User: A valine on a helix of my target, a 4Fe-4S ferredoxin-type domain-containing protein from Betaproteobacteria, sits in the middle of a site modelled with a nanobody against it.

The target is: MTKNTANIANAAACKQAPGVIVPIVNFKRCEGKADCVVVCPENVFEIRRIDAEDYQELGFFNKFKLRVHGMQVAYTPNADACMACGLCVKACPEKAITLARAA

The starting nanobody is: QLQLVESGGGLVQPGGSLRLSCEASGSTSGIQNMAWYRQAPGKQRELVAWITIGGSSGYADSVKGRFTISRDNAKNTVYLQMNSLRPEDTAIYYCAAKARVYYKPELHWGKGTPVTVSS

Predicted structure:
């Protein structure tokens, strides 16, 4: 029985560094509504026109949907500052955001 | 404690203009982002316009070109200039602010100011 090992494990689980868990935006669902920008305390997100490479990866219906919504999606240029608070996931009206371990 | 008070709403005819104001008071030193949301009868609240502390701003597609958000940091006030108003813009408009507090991540909300666009 190792009391110190249990305490260290609990402390380590609570002290995860920024950028370990980051938001992933699903461009098939994202409509550029920017709720994620407003709620993020670390300024992780930027709403801008989808890059040509990312647009080309989409199927026909998703390309059409994006044209209707002005080609705007959320990017995560400051993902390394993410503290995994989950506000963006909860706030997104299109449920386009999930949290995942960074690569 | 942070308080947000909206003003400037009212009844206006289609094509008209209104200017909404939202004054922040109390614990204002940590405000990062400010935004305008609206909620029409029978619909979910939606983000209309936002402005970050760095001055970046943006708009919902439905209001681009007609609405302008601006911020007066000296007065802790954010404005929404609404031009070319349409009946579809009828809603209660809410001011929202995000403060940089990691363990209190919720948006702060005003009580709302009603806007009615009707002939």
């Amino acid at each position: 029985m190792t009391k110190n090992t249990a305490n260290i494990a609990n402390a380590a689980a609570c002290k995860q560094a920024p950028g370990v868990i980051v938001p992933i935006v699903n461009f098939k669902r994202c409509e550029g509504k920017a709720d994620c920008v407003v709620v993020c305390p670390e300024n992780v997100f930027e709403i801008r026109r989808i890059d040509a490479e990312d647009y080309q990866e989409l199927g026909f219906f998703n390309k059409f949907k994006l044209r209707v919504h002005g080609m705007q999606v959320a990017y995560t240029p400051n993902a390394d500052a993410c503290m995994a608070c989950g506000l963006c996931v909860k706030a997104c009206p299109e449920k386009a955001i999930t949290l995942a371990r960074a690569a | 404690q942070l308080q947000l008070v909206e003003s400037g709403g009212g009844l206006v005819q289609p094509g008209g203009s209104l200017r909404l104001s939202c004054e922040a008071s109390g614990s204002t030193s940590g405000i990062q982002n400010m935004a305008w949301y609206r909620q029409a009868p029978g619909k979910q609240r939606e983000l209309v316009a936002w402005i970050t502390i760095g001055g970046s701003s943006g708009y919902a597609d439905s209001v681009k070109g007609r609405f302008t958000i601006s911020r007066d940091n000296a007065k802790n006030t954010v404005y929404l200039q609404m031009n070319s108003l349409r009946p579809e813009d009828t809603a209660i408009y809410y001011c929202a602010a995000k403060a940089r507090v990691y363990y209190k991540p919720e948006l702060h909300w005003g009580k709302g100011t009603p806007v009615t666009v009707s002939s």

How do they meet?

Model: That valine is Val38, numbering each chain sequentially rather than by an antibody scheme. Around it gather the binder's Asn33 and Ala35 in CDR1, Leu47 in the framework, Trp50 in CDR2 and Leu107 in CDR3. More of CDR3 reaches the target's Val39, Pro41, Glu42 and Leu87. All structures and outcomes here are computed predictions, not measurements.

User: Round one puts valine in place of Ala35 and leucine in place of Trp50. What happens?

Model: Predicted affinity falls. Both original residues rest on the target's Val38, and Trp50 also covers its Ala34 and Ile47. The variant has no reliable pose. Valine may crowd the site, or leucine may cover too little of it.

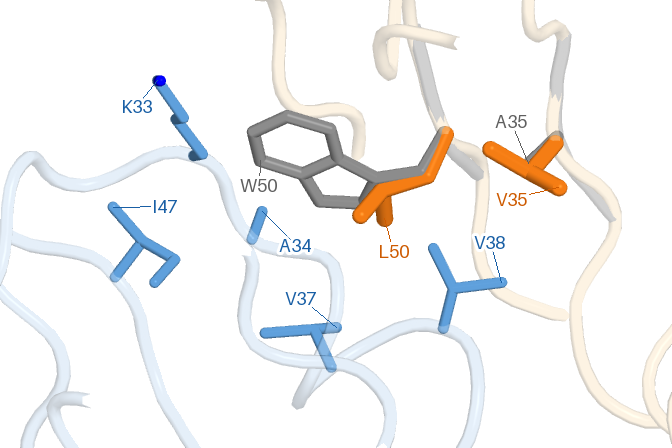
Valine in place of Ala35 and leucine in place of Trp50, overlaid on the earlier pose, with old side chains gray, new ones orange and target residues, including Ala34, Val38 and Ile47, blue. Here and below, any dashes link polar atoms that lie close in one sampled model; some don't hold up in repeat predictions, and the text doesn't count them.

User: What about lysine in place of Arg100, with asparagine in place of Leu107?

Model: The pair is predicted to be deleterious. Arg100 forms a salt bridge with the target's Glu42, while Leu107 lies against its Val38 and Val39. Lysine keeps the charge, so a polar asparagine beside the valines is a plausible culprit, but the new pose is uncertain and neither change is isolated.

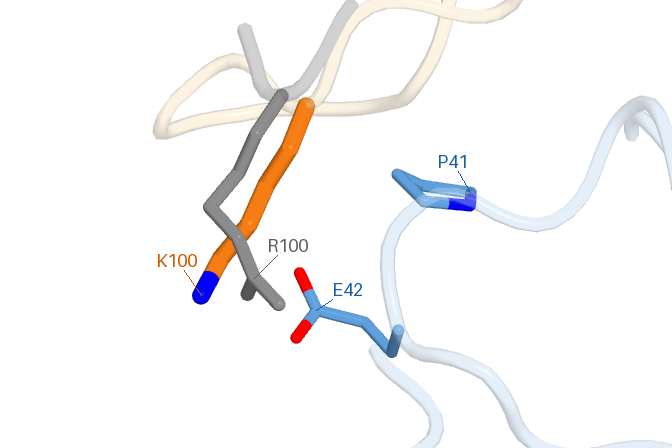
Lysine in place of Arg100, overlaid on the earlier pose beside target Pro41 and Glu42.

User: And histidine in place of Arg100, alone?

Model: This variant is less likely to bind, by the model, and its placement is unclear. Histidine is shorter and mostly uncharged, so it probably cannot sustain the salt bridge to the target's Glu42.

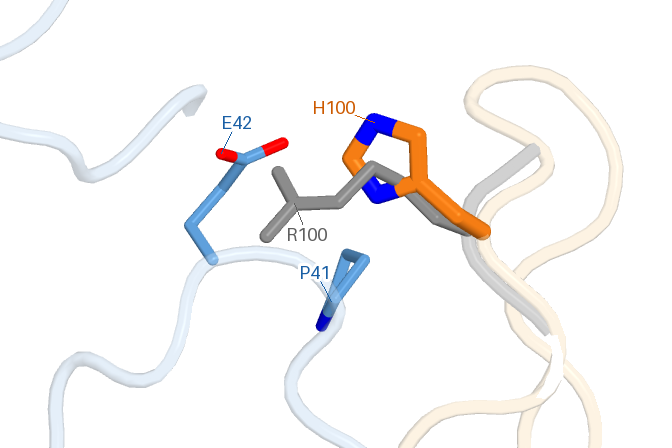
Histidine in place of Arg100, overlaid on the earlier pose near target Pro41 and Glu42.

User: Next comes tyrosine in place of Lys98, with lysine in place of Tyr102.

Model: These are predicted to diminish binding, so the starting sequence remains the working design. There, Lys98 lies on the target's Val39 and Pro41, and Tyr102 hydrogen-bonds to its Glu42. No dependable pose emerges, but a ring may fit poorly at 98, or the hydrogen bond may be missed.

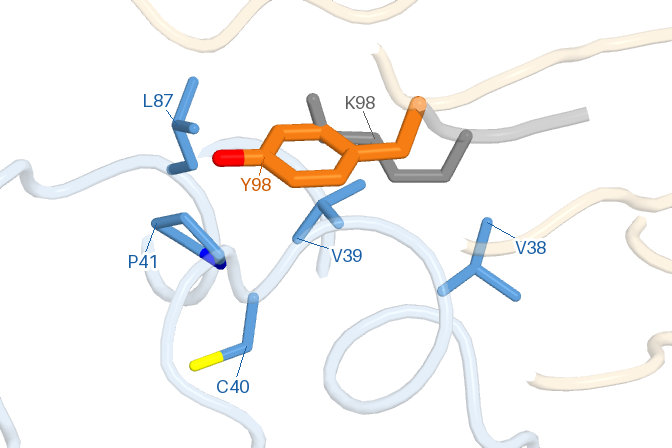
Tyrosine in place of Lys98, with target Val39, Pro41 and Leu87.

User: What does methionine in place of Lys98 do?

Model: Predicted affinity rises sharply, and this becomes the working design. Methionine keeps the contact with the target's Val39 as the pose shifts. The target's Pro41 now meets the binder's Arg100 and Pro105 instead of residue 98, and Leu107 eases off Val38. The likely reason is that methionine offers a flexible chain like lysine's without bringing a charge onto a nonpolar patch.

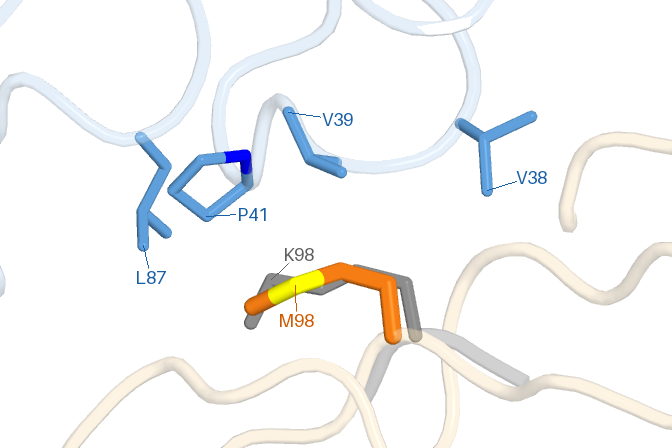
Methionine in place of Lys98, with target Val38, Val39, Pro41 and Leu87.

User: From there, how does glycine in place of Arg100 fare?

Model: It is predicted to be deleterious. Arginine leans on the target's Pro41, hydrogen-bonds to that proline's backbone and pairs with Glu42. Glycine makes no lasting contact, which probably accounts for the loss.

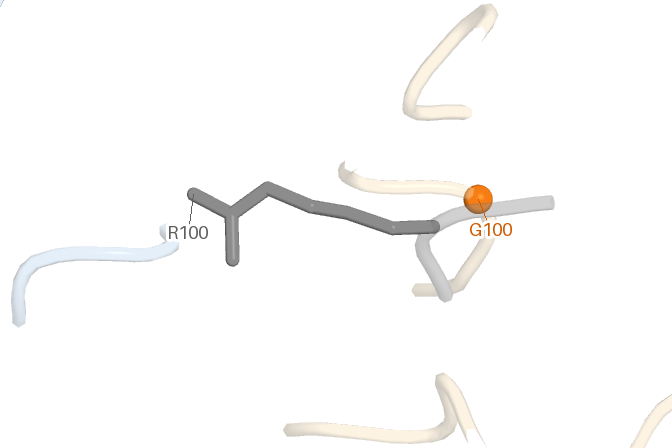
Glycine in place of Arg100, with the old binder overlaid on the new pose and no target residue near enough to draw.

User: How about isoleucine in place of both Asn33 and Leu107?

Model: Predicted affinity falls steeply. Asn33 touches the target's Val38 and hydrogen-bonds to the backbone of Val37 and Val38, whereas Leu107 by now only grazes the target. The variant has no trustworthy pose. Losing the amide is the likelier cause, though this round cannot separate the two.

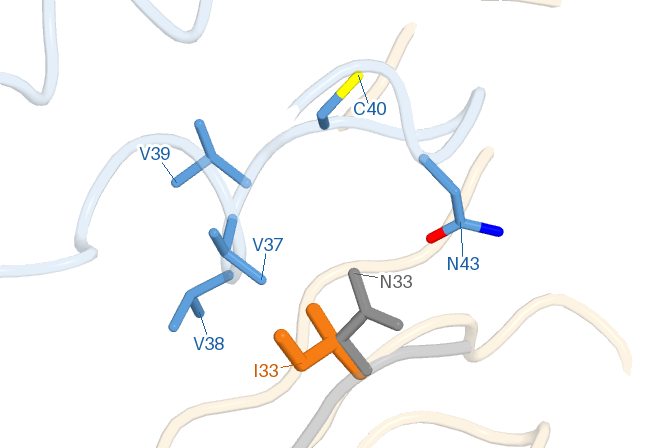
Isoleucine in place of Asn33, overlaid on the earlier pose by target Val37, Val38 and Cys40.

User: And proline in place of Asn33?

Model: By the model, that design is far less likely to bind, and it finds no settled position. Proline cannot donate hydrogen bonds to the target's backbone as asparagine can, and it may also distort CDR1.

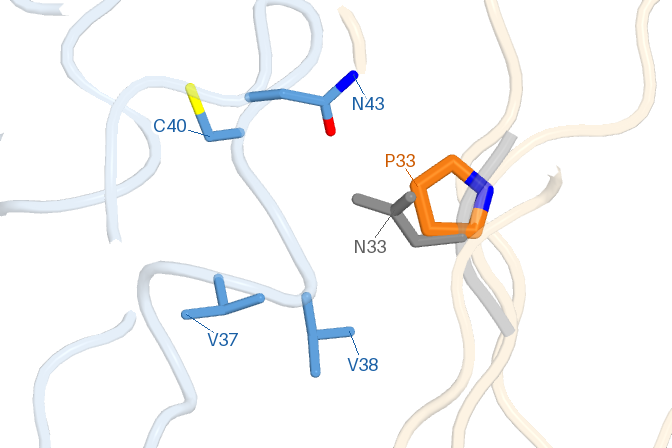
Proline in place of Asn33, overlaid on the earlier pose by target Val37, Val38, Cys40 and Asn43.

User: What comes of arginine in place of Ala35?

Model: It is predicted to diminish binding greatly. Alanine's methyl group sits directly against the target's Val38. The variant cannot be placed with confidence, but a long, charged side chain presumably has no room there.

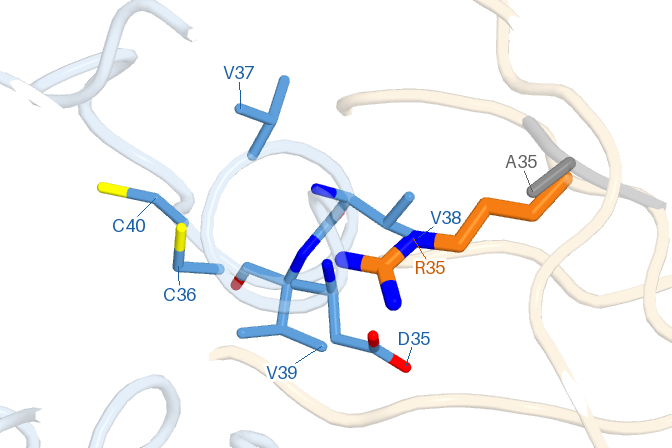
Arginine in place of Ala35, overlaid on the earlier pose along target Asp35 through Cys40.

User: The next round has valine in place of Asn33 and isoleucine in place of Leu107.

Model: The combination is predicted to be strongly deleterious, with no reliable pose. Leu107 has little contact to lose, so suspicion again falls on position 33, where valine is close to asparagine in size but has no amide to offer the target's backbone.

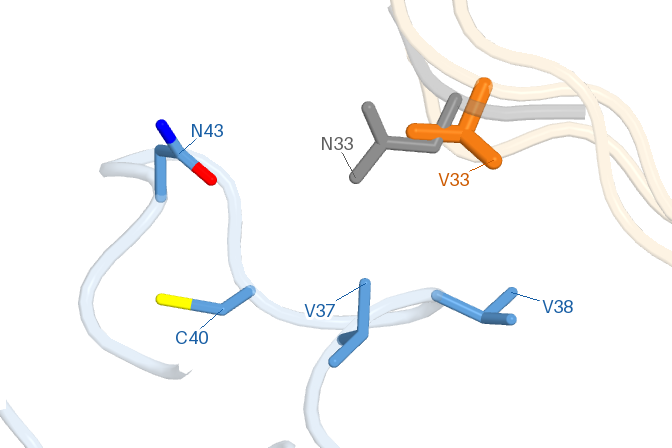
Valine in place of Asn33, with target Val37, Val38, Cys40 and Asn43.

User: What about tyrosine in place of Met98?

Model: Predicted affinity falls a long way, so methionine stays. It fits against the target's Val39, while the tyrosine variant's contacts are uncertain. A rigid, bulky ring with a hydroxyl may be unable to settle where a slender nonpolar chain does.

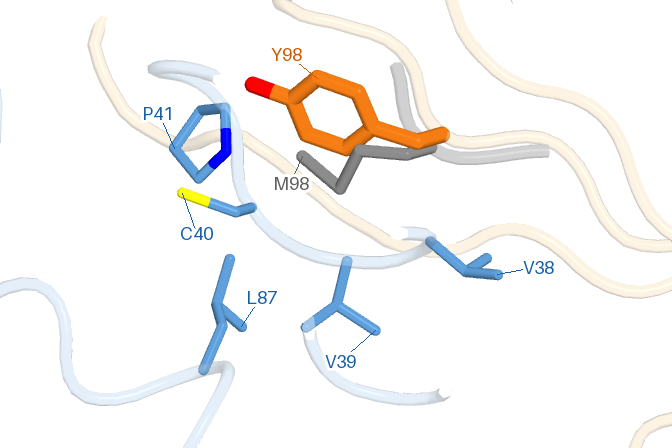
Tyrosine in place of Met98, with target Val39, Pro41 and Leu87.

User: And arginine in place of Ser56, together with lysine in place of Arg100?

Model: The pair is predicted to boost binding, and both enter the working design. Ser56, in CDR2, has no stable contact, but arginine hydrogen-bonds to the target's Asn43 and the backbone of its Phe45. Lys100 keeps the Glu42 salt bridge and the contact with Pro41, though it loses the backbone hydrogen bond. The binder's Met98 now touches Pro41 too. Arg56's reach is an appealing explanation, but it is never tested alone.

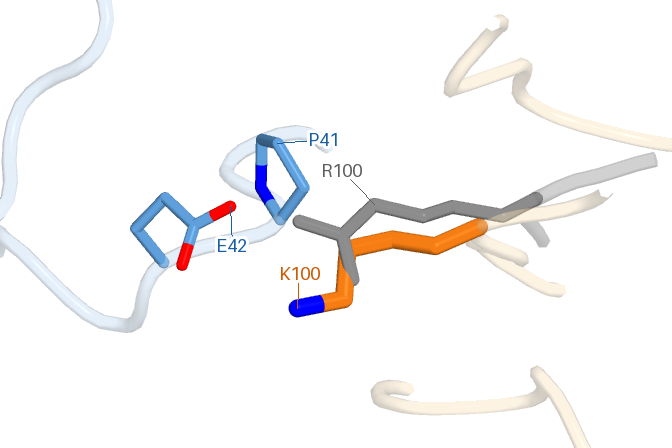
Lysine in place of Arg100, with target Pro41 and Glu42.

User: What follows from lysine in place of Met98 and asparagine in place of Tyr102?

Model: Binding becomes much less likely, by the model, and no clear pose remains. Met98 covers the target's Val39 and Pro41, while Tyr102 no longer holds a steady contact. Returning a charge to that nonpolar patch is the probable cause, in keeping with the earlier single substitution in the opposite direction.

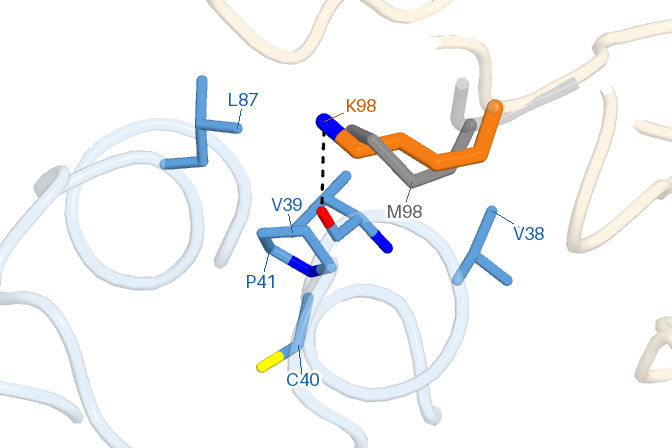
Lysine in place of Met98, with target Val39, Pro41 and Leu87.

User: How does isoleucine in place of Thr28 do?

Model: It is predicted to be neutral, and the working design keeps threonine. Neither side chain at this CDR1 position engages the target consistently.

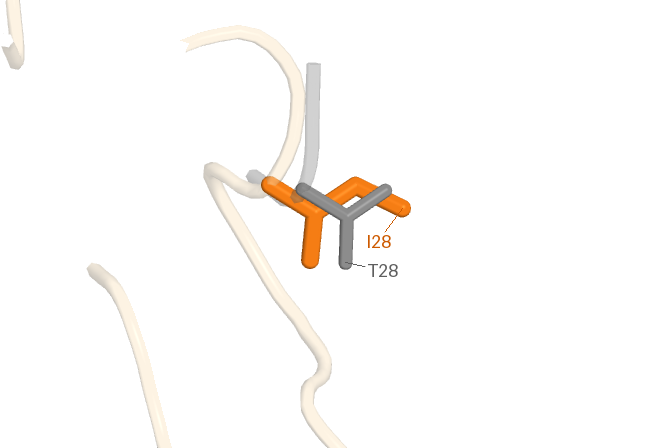
Isoleucine in place of Thr28, with no target residue near enough to draw.

User: What about leucine in place of Gln32, with aspartate in place of Tyr103?

Model: Predicted affinity rises, and both are carried forward. Gln32, in CDR1, only brushes the target's Pro41, whereas leucine settles against it, plausibly a better match for the nonpolar ring. Position 103, in CDR3, has no persistent contact before or after, so the contacts cannot explain any part it plays. The gain belongs to the pair.

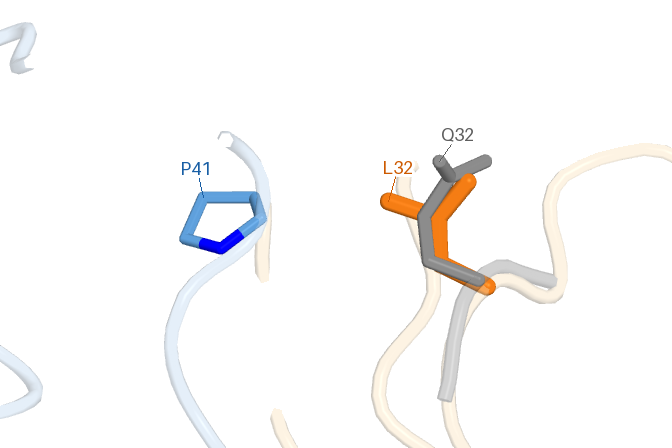
Leucine in place of Gln32, with target Pro41.

User: And tyrosine in place of Asn33?

Model: That is predicted to diminish binding severely, so asparagine stays. Asn33 now hydrogen-bonds to the target's backbone at Cys40 as well as Val37 and Val38. The variant yields no convincing pose, and tyrosine is probably too large to reproduce those bonds.

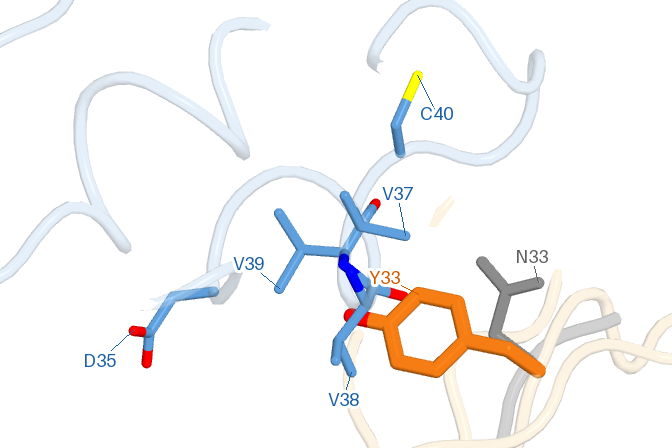
Tyrosine in place of Asn33, overlaid on the earlier pose by target Val37, Val38 and Cys40.

User: Which design comes out best overall?

Model: The best is the working design with Leu32, Arg56, Met98, Lys100 and Asp103: QLQLVESGGGLVQPGGSLRLSCEASGSTSGILNMAWYRQAPGKQRELVAWITIGGRSGYADSVKGRFTISRDNAKNTVYLQMNSLRPEDTAIYYCAAMAKVYDKPELHWGKGTPVTVSS

By the model, it is far more likely to bind than the starting nanobody, and its interface is predicted with confidence.

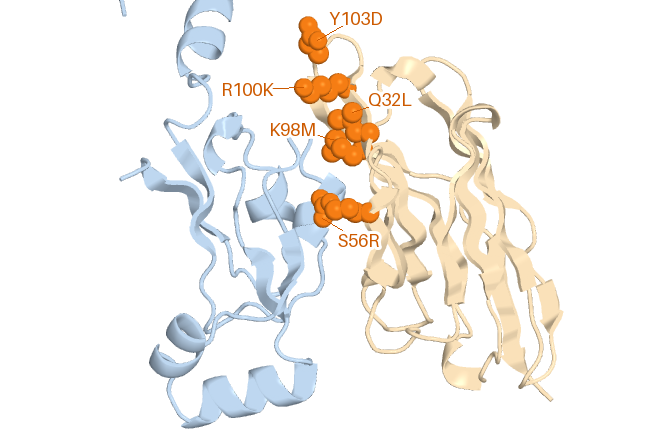
The whole final complex, with the target pale blue, the binder pale orange and side chains that differ from the start as orange spheres.

User: So what does this target want from a binder?

Model: The predictions favor a close nonpolar fit over the target's Val38, Val39 and Pro41, with polar groups where they have partners. At Val38, that means asparagine at binder position 33 to bond with the backbone, a small residue at 35, and hydrophobic cover from Leu47 and Trp50, though neither of those two is tested alone. Over Val39 and Pro41, the clearest preference is for flexible, uncharged methionine at 98, with the binder's Leu32 and Pro105 also meeting the proline.

At the rim, they favor a long, positive side chain at 100 for the target's Glu42 and, more tentatively, arginine at 56 for its Asn43. They argue against lysine or tyrosine at 98, glycine or histidine at 100, bulk at 35, and trading the amide at 33 for a nonpolar or aromatic side chain.